Mutating a minibinder against a DUF2017 family protein

The binder covers a surface of helices and loops on its target, a DUF2017 family protein, where aromatic and aliphatic side chains lie among charged ones. The binder itself has 64 residues and three helices.

Target sequence: MASVLKRRGRIQVRLDEPERTAILDILERLRAHLSRALATTPRAYEDDTKQAEYDRWVRPEIERGYEADLDVIRDALRSGDELLVLTEVQVFAWLRAFNQLRLAAGSLLGITEDGWETAATDELRAQPEFGMLMALGWLQEELVAALES

Starting binder sequence: MKGLSKEDKERLVELLEDMIENADEVFYNSTGGKKKKITTDSTWEILVSQLVKFLKNLIKRVKA

Computed backbone of the complex, before any changes:
Amino acid sequence: MASVLKRRGRIQVRLDEPERTAILDILERLRAHLSRALATTPRAYEDDTKQAEYDRWVRPEIERGYEADLDVIRDALRSGDELLVLTEVQVFAWLRAFNQLRLAAGSLLGITEDGWETAATDELRAQPEFGMLMALGWLQEELVAALES
Amino acid sequence: MKGLSKEDKERLVELLEDMIENADEVFYNSTGGKKKKITTDSTWEILVSQLVKFLKNLIKRVKA
């Protein structure tokens, strides 16, 4: 059973082997979409001049940052350890990566409105990306709750 | 950022400072306006704070 606790000032994530495998699979399935989404991203600015400078100088650094965040998660999950003791830096890497992966899953599902979790149709709930979105959301919320404890 | 003229570095720093001042809006736009749909308020605040930290570190790299 997956769990997240704060013990002795450090956040501990417990994931058994099937859970680690499932999360790694989620990362790999969504990674290709994430890379494509980042390359064609929504604009940060409406001003074309500011957007062009953002795209030239800032976007590559942000994309590099997200790739590094994914590596942090992969390394932890491939360690073979059931109990992962995360530094604060690692927790933030997980939160950033999970947010981007959840955005990718939401985009694949066509989510456009608030309240989607309770209003979701049976067809939406049957899509694999829906389960991925919910699983990553659960972990993200647990990590945030642990940071706040 | 090797290879940037002094003038280009100054412009880039100004852009980065503008992003910091408007970090919530910049982050919101970069998500395609989907913040509230899949991200909780607590998570949002943490992620915007992380964007600001990233931008401040980038400014340091530009100035170095």
């Amino acid at each position: 059973m997956a769990s997240v606790l704060k013990r002795r000032g450090r956040i501990q994530v417990r994931l058994d082997e099937p859970e680690r495998t499932a999360i790694l699979d989620i990362l790999e399935r969504l990674r290709a979409h994430l890379s494509r989404a980042l390359a064609t991203t929504p604009r940060a600015y409406e001003d074309d001049t500011k957007q062009a400078e953002y795209d030239r100088w800032v976007r590559p650094e942000i994309e590099r940052g997200y790739e590094a965040d994914l590596d942090v998660i992969r390394d932890a999950l491939r360690s073979g350890d059931e109990l992962l003791v995360l530094t604060e830096v690692q927790v933030f890497a997980w939160l950033r990566a999970f947010n981007q992966l959840r955005l990718a899953a939401g985009s694949l599902l066509g989510i456009t409105e608030d309240g989607w979790e309770t209003a979701a149709t049976d067809e939406l709930r049957a899509q694999p990306e829906f389960g991925m979105l919910m699983a990553l959301g659960w972990l993200q919320e647990e990590l945030v709750a642990a940071l706040e404890s | 950022m090797k290879g940037l003229s002094k003038e280009d570095k100054e412009r880039l720093v100004e852009l980065l400072e503008d992003m910091i001042e408007n970090a919530d809006e910049v982050f919101y736009n970069s998500t395609g306006g989907k913040k509230k749909k899949i991200t909780t308020d607590s998570t949002w605040e943490i992620l915007v704070s992380q964007l600001v930290k990233f931008l401040k570190n980038l400014i340091k790299r530009v100035k170095a």

Binder helix 1 lies along target Tyr45 and Trp57, helix 2 meets target Arg102, Leu103 and Trp116, and helix 3 runs from target Glu148 past Phe92 to Glu61. Every structure and change in binding described here is computed rather than measured. Each candidate is made from, and compared with, the best design so far, called the parent.

The first candidate, M19W with T43N, is predicted to be a far worse binder than the parent. Met19 in helix 1 nestles against target Tyr45, Tyr54 and Val58, while Thr43 in helix 3 rests on target Gln140. Tryptophan may be too bulky for the methionine's place, but the mutant complex cannot be modelled reliably.

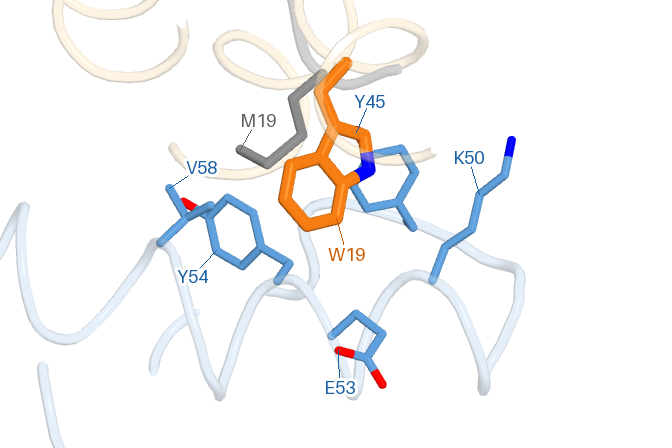
M19W beside target Tyr45, Tyr54 and Val58, with the old side chain gray, the new one orange and target residues blue. Dashes in these pictures mark polar contacts in a single prediction; the text counts only contacts that most of the models share.

Once L4A and L47D are made, the binder is expected to grip more loosely than the parent. Leu4, in the opening loop, touches target Trp57, and Leu47 in helix 3 lies against target Arg96 and Asn99. No dependable arrangement emerges for the mutant, though both mutations remove nonpolar surface that probably helps it dock.

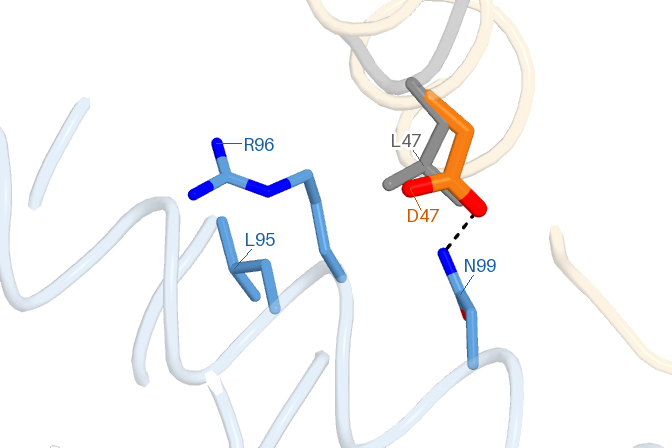
L47D with target Leu95, Arg96 and Asn99.

The V26A, F27Y and K36S form performs far worse than the parent in the prediction. Val26 and Phe27 in helix 1 only graze the target, the former at Ala44 and Tyr45 and the latter at Asn99, while Lys36 in helix 2 brushes target Asp114. These light contacts do not explain the loss, and the mutant's placement is uncertain.

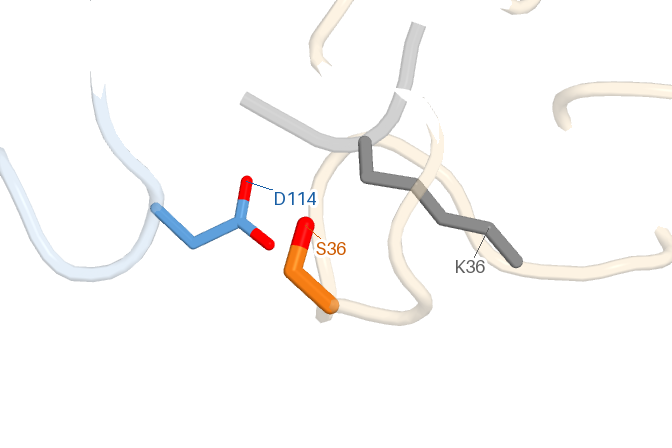
K36S near target Asp114, with the variant laid onto the parent's pose.

The V26I and N57D variant is predicted to be a far better binder and becomes the parent. Isoleucine, one carbon larger, settles against target Ala44 and Tyr45, which valine hardly reaches. Binder position 57 in helix 3 makes no lasting target contact before or after, so the closer fit of Ile26 is the likelier cause, though it is not tested alone.

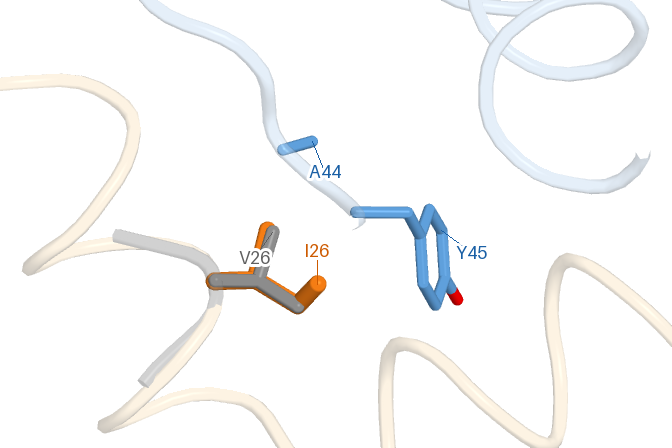
V26I beside target Ala44 and Tyr45.

With M1Q and L58V, the modelled grip is far looser than the parent's. The binder's first residue lets go of target Trp57, and position 58 in helix 3 trades its hold on target Glu61 for a glancing touch on Trp57. Binder Gln50 also loses its hydrogen bond to target Arg96, and binder Phe54 leaves target Ile62, suggesting that helix 3 sits less well.

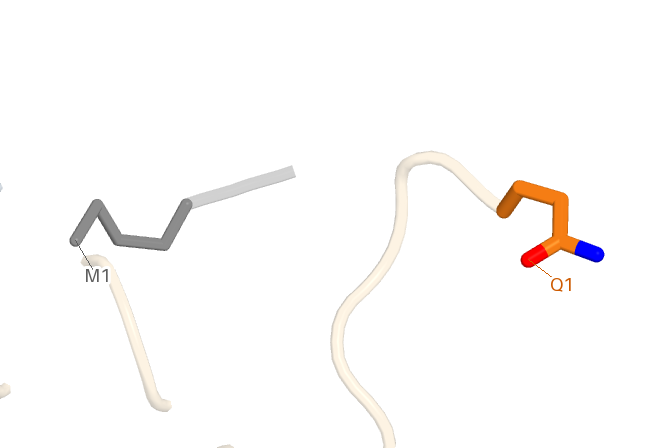
M1Q, with the old binder laid onto the new pose and no target residue close enough to draw.

The candidate carrying I26K and Q50R is computed to perform far worse. Binder Ile26 covers target Ala44 and Tyr45, while Gln50 in helix 3 leans on target Phe92 and hydrogen-bonds to Arg96. The new contacts cannot be trusted, but lysine would bring charge to a nonpolar contact, and arginine could repel target Arg96.

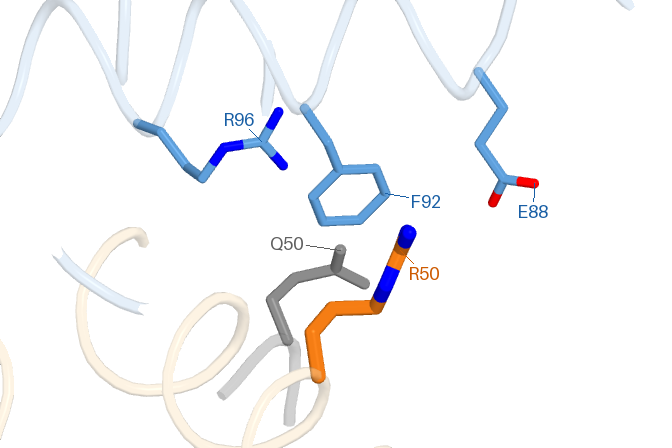
Q50R among target Glu88, Phe92 and Arg96.

Combining K36N, K37W and I38F in helix 2 gives a predicted binder about as good as the parent. Asn36 closes on target Asp114, and Trp37 spreads over target Arg102, Leu103, Gly106, Ile111 and Trp116. Phe38 keeps the backbone hydrogen bond to target Arg102 but no longer lies against Trp116. Binder Thr39 loses its hydrogen bond to target Asn99, so gains and losses may cancel. The parent stays.

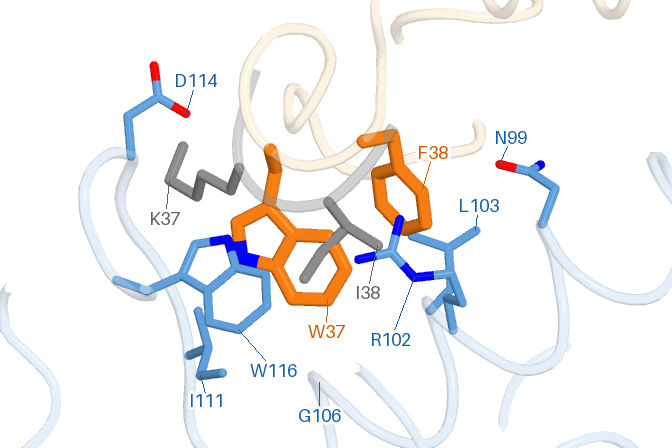
K37W and I38F with target Asn99, Arg102, Leu103 and Trp116.

After F27Y and T39V, the binder is expected to hold far more loosely. Thr39, in the loop after helix 2, touches and hydrogen-bonds to target Asn99. Valine has a similar shape but no hydroxyl, and only skims that residue. Binder Tyr27 gains its own hydrogen bond to target Asn99, which apparently does not compensate.

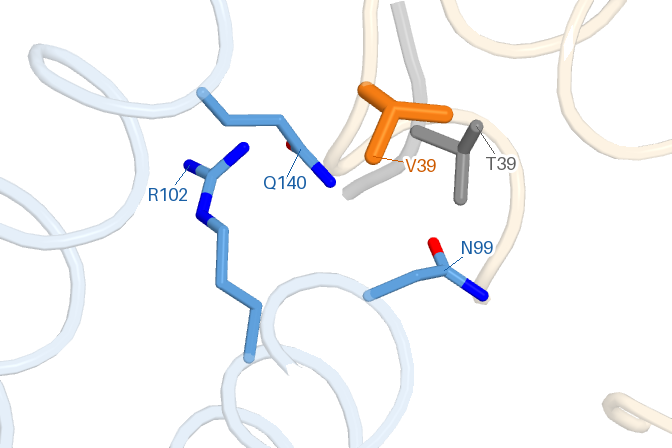
T39V near target Asn99, Arg102 and Gln140.

The I26L and I46T form is predicted to perform far worse. Ile46 in helix 3 fits against target Phe92, Leu95 and Val144, and the smaller, polar threonine loses Leu95. Binder Leu26 additionally reaches target Tyr54, but binder Leu15 and Asp18 lose their contacts with target Tyr45. Either poorer nonpolar packing or a disturbed helix 1 could be responsible.

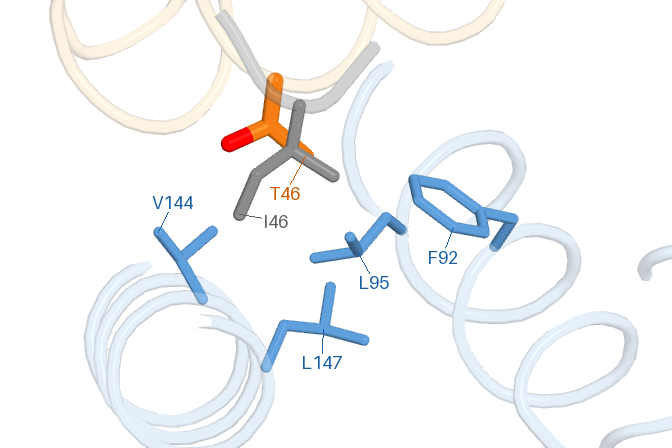
I46T among target Phe92, Leu95, Val144 and Leu147.

The L12F, I26V and K37A variant is modelled as a worse binder than the parent. Phe12 in helix 1 stays on target Trp57. Ala37 exchanges lysine's packing on target Asp114 for contact with Glu113 and backbone hydrogen bonds to Asp114 and Trp116. Val26 keeps target Tyr45 but loses Ala44, consistent with isoleucine fitting better there.

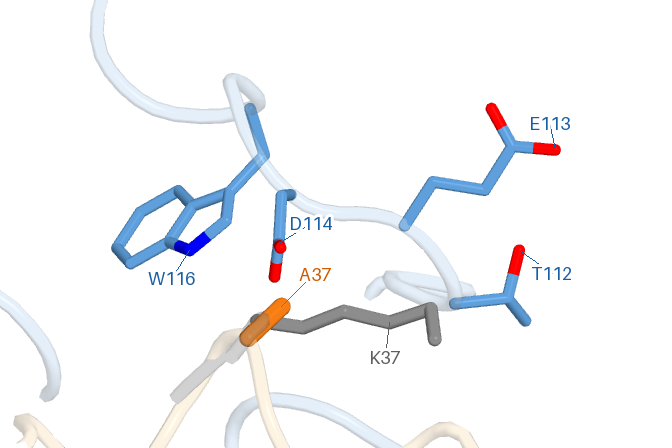
K37A beside target Thr112, Glu113, Asp114 and Trp116.

Once M19D and K34Y are made, the predicted grip is far looser. Asp19 hydrogen-bonds to target Tyr45 in place of binder Asp18, and gives up methionine's contacts with target Tyr54 and Val58. A short, charged side chain seems ill suited to this nonpolar patch. Position 34 in helix 2 merely brushes the target in either form.

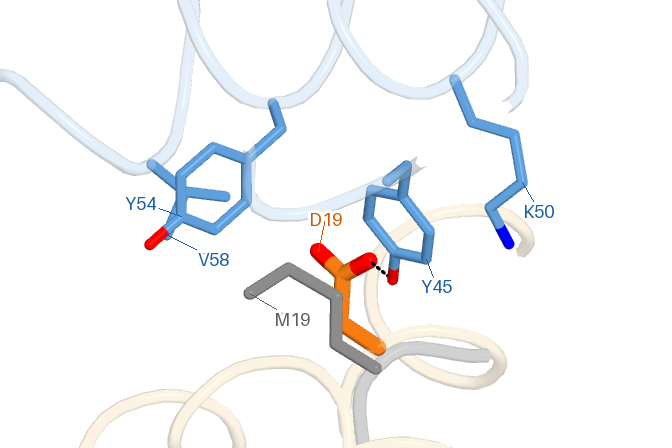
M19D with target Tyr45, Lys50, Tyr54 and Val58.

The K36R and Q50I candidate fares far worse than the parent in the computation. Arg36, like lysine, scarcely meets target Asp114. Ile50 lies against target Phe92, Leu95 and Arg96 but cannot make glutamine's hydrogen bond to Arg96. That loss may matter, though binder Ile38 also comes away from target Leu103 and Trp116.

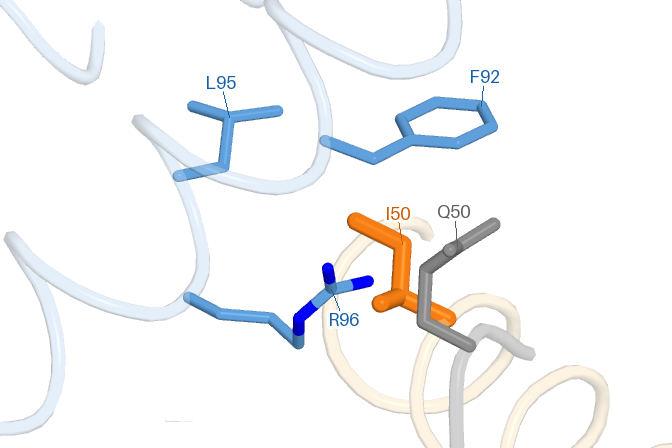
Q50I with target Phe92, Leu95 and Arg96.

The K37P and Q50E variant is predicted to be a worse binder. Pro37 shifts from target Asp114 to Thr112 and Glu113, with a backbone hydrogen bond to Trp116. Glu50 stays on target Phe92 and forms a salt bridge with Arg96. These contacts look reasonable and leave the decline unexplained.

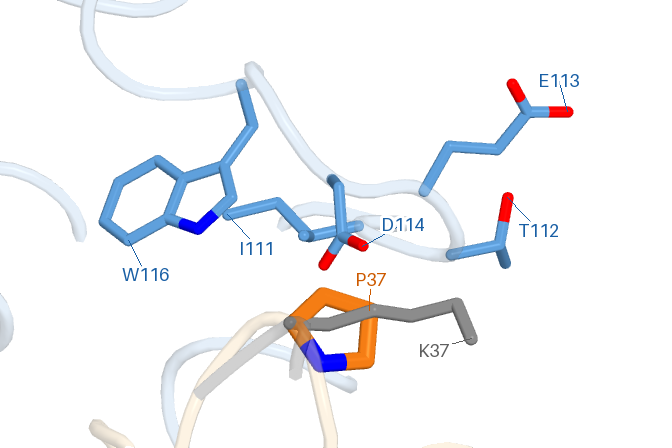
K37P beside target Thr112, Glu113, Asp114 and Trp116.

With I26V, I38V and F54P, the binder is expected to grip far more loosely. The valines shorten side chains that cover target Ala44 and Tyr45 in one case and Arg102, Leu103 and Trp116 in the other. Proline removes the ring lying on target Glu61 and Ile62, and probably distorts helix 3. No reliable complex is available to separate these effects.

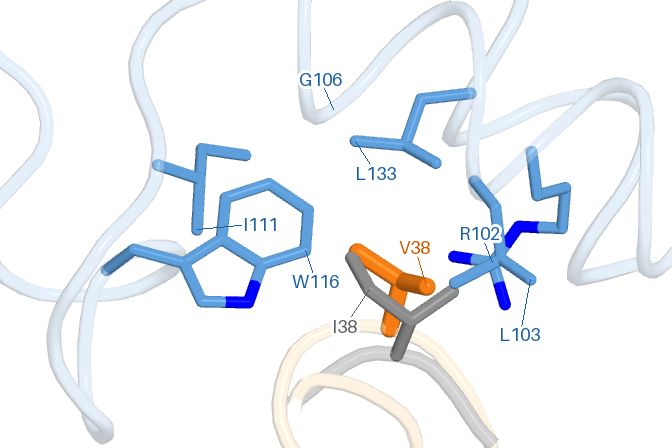
I38V among target Arg102, Leu103, Trp116 and Leu133.

The L12M and S30I form is predicted to perform better and becomes the parent. Both mutations are in helix 1. Met12 keeps leucine's contact with target Trp57, which binder Asp8 and Arg11 now also touch as Met1 leaves it. Ser30 only skirts target Thr41 and Pro42, whereas Ile30 rests on Ala44. Better coverage of either spot could account for the gain.

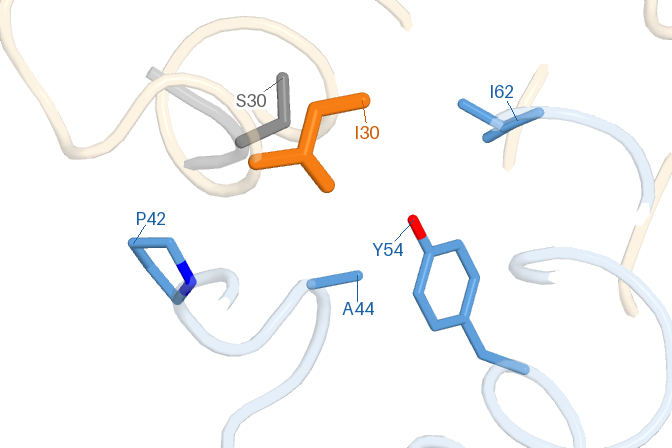
S30I with target Pro42, Ala44, Tyr54 and Ile62.

Pairing F54Y with L55G in helix 3 makes a worse binder in the model. The new tyrosine keeps target Glu61 but loses Ile62, and glycine gives up leucine's faint contact with target Val58. Glycine also tends to destabilize helices, which may be why contacts loosen in helix 1, including that of binder Met19 with target Tyr45.

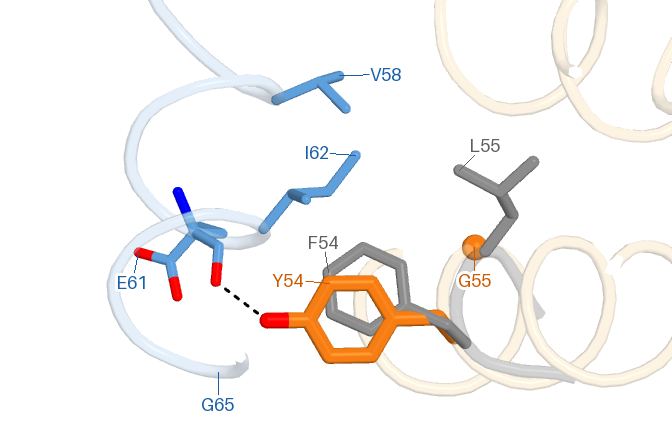
F54Y and L55G near target Val58, Glu61, Ile62 and Gly65.

Once M1R, I38D and L47F are made, the computed grip is looser than the parent's. Ile38 sits among target Arg102, Leu103, Trp116 and Leu133. Aspartate instead hydrogen-bonds to target Gly115 and Trp116 and brings its charge near Asp114, probably a poor exchange. Binder Phe47 trades target Arg96 for Gln140, and Arg1 loses methionine's slight touch on target Glu61.

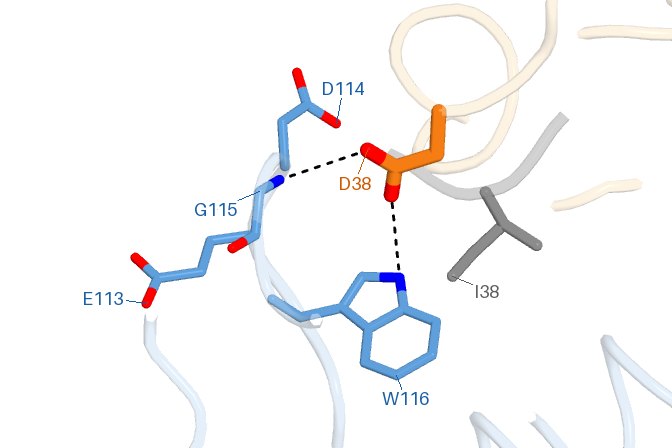
I38D near target Asp114, Gly115 and Trp116, with the old binder laid onto the new pose.

The D18W and K34Q candidate is expected to perform far worse. Asp18 in helix 1 hydrogen-bonds to target Tyr45 and forms a salt bridge with Lys50, whereas tryptophan simply lies on Tyr45. Nearby, binder Met19 loses target Tyr45 and binder Ile26 loses target Ala44. Gln34 gains contact with target Leu103, seemingly too little to offset this.

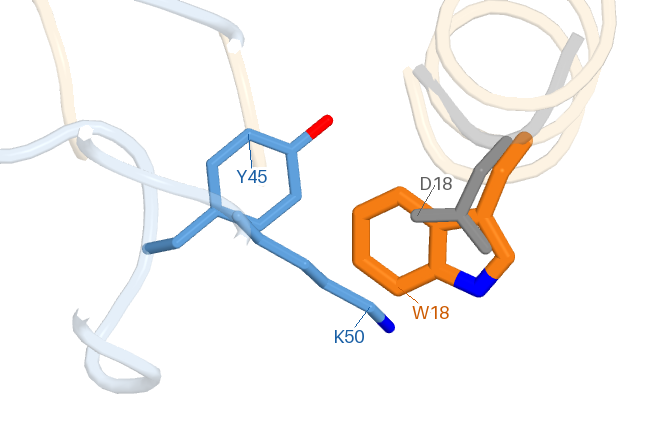
D18W beside target Tyr45 and Lys50.

The K37V, I38F and T39Y variant is predicted to be a better binder and is carried forward. Where lysine makes only fleeting contact, Val37 rests on target Glu113 and forms a backbone hydrogen bond to Trp116. Phe38 keeps the backbone bond to target Arg102 and the packing on Leu103, Trp116 and Leu133, and extends to Gly106 and Ile111. Tyr39 preserves the hydrogen bond to target Asn99. No mutation is isolated, but phenylalanine may benefit from space that binder Trp37 occupies in the earlier I38F candidate.

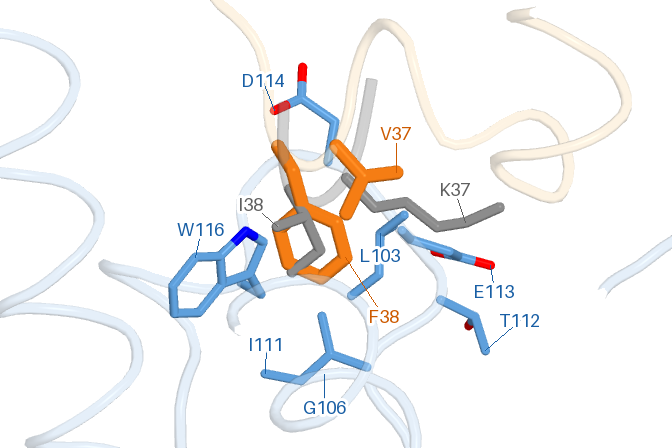
I38F and K37V with target Leu103, Gly106, Ile111, Glu113 and Trp116.

This candidate is the best overall. It carries L12M, V26I, S30I, K37V, I38F, T39Y and N57D, and is predicted to bind far better than the start, with a confidently modelled interface.

Final binder sequence: MKGLSKEDKERMVELLEDMIENADEIFYNITGGKKKVFYTDSTWEILVSQLVKFLKDLIKRVKA

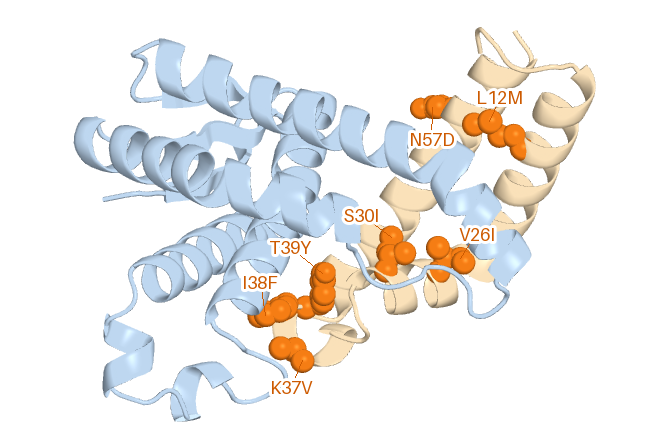
The final complex, with the target pale blue, the binder pale orange and side chains that differ from the start as orange spheres.

Since the mutations come in groups, the preferences of single positions are inferences. In helix 1, the predictions favor fitted nonpolar side chains: methionine at 12 on target Trp57, methionine at 19 against target Tyr45, Tyr54 and Val58, and isoleucines at 26 and 30 over target Ala44. In helix 2 they favor a large nonpolar residue at 38 against target Leu103 and Trp116, with a modest neighbor at 37. In helix 3 they favor keeping Ile46, Leu47, Phe54 and Leu58.

The predictions also favor specific polar partners: aspartate at binder position 18 for target Tyr45 and Lys50, a hydroxyl-bearing residue at 39 for target Asn99, and glutamine at 50 for target Arg96. They disfavor replacing these with nonpolar side chains, placing charge at binder positions 19, 26, 38 or 47, and putting proline or glycine into helix 3.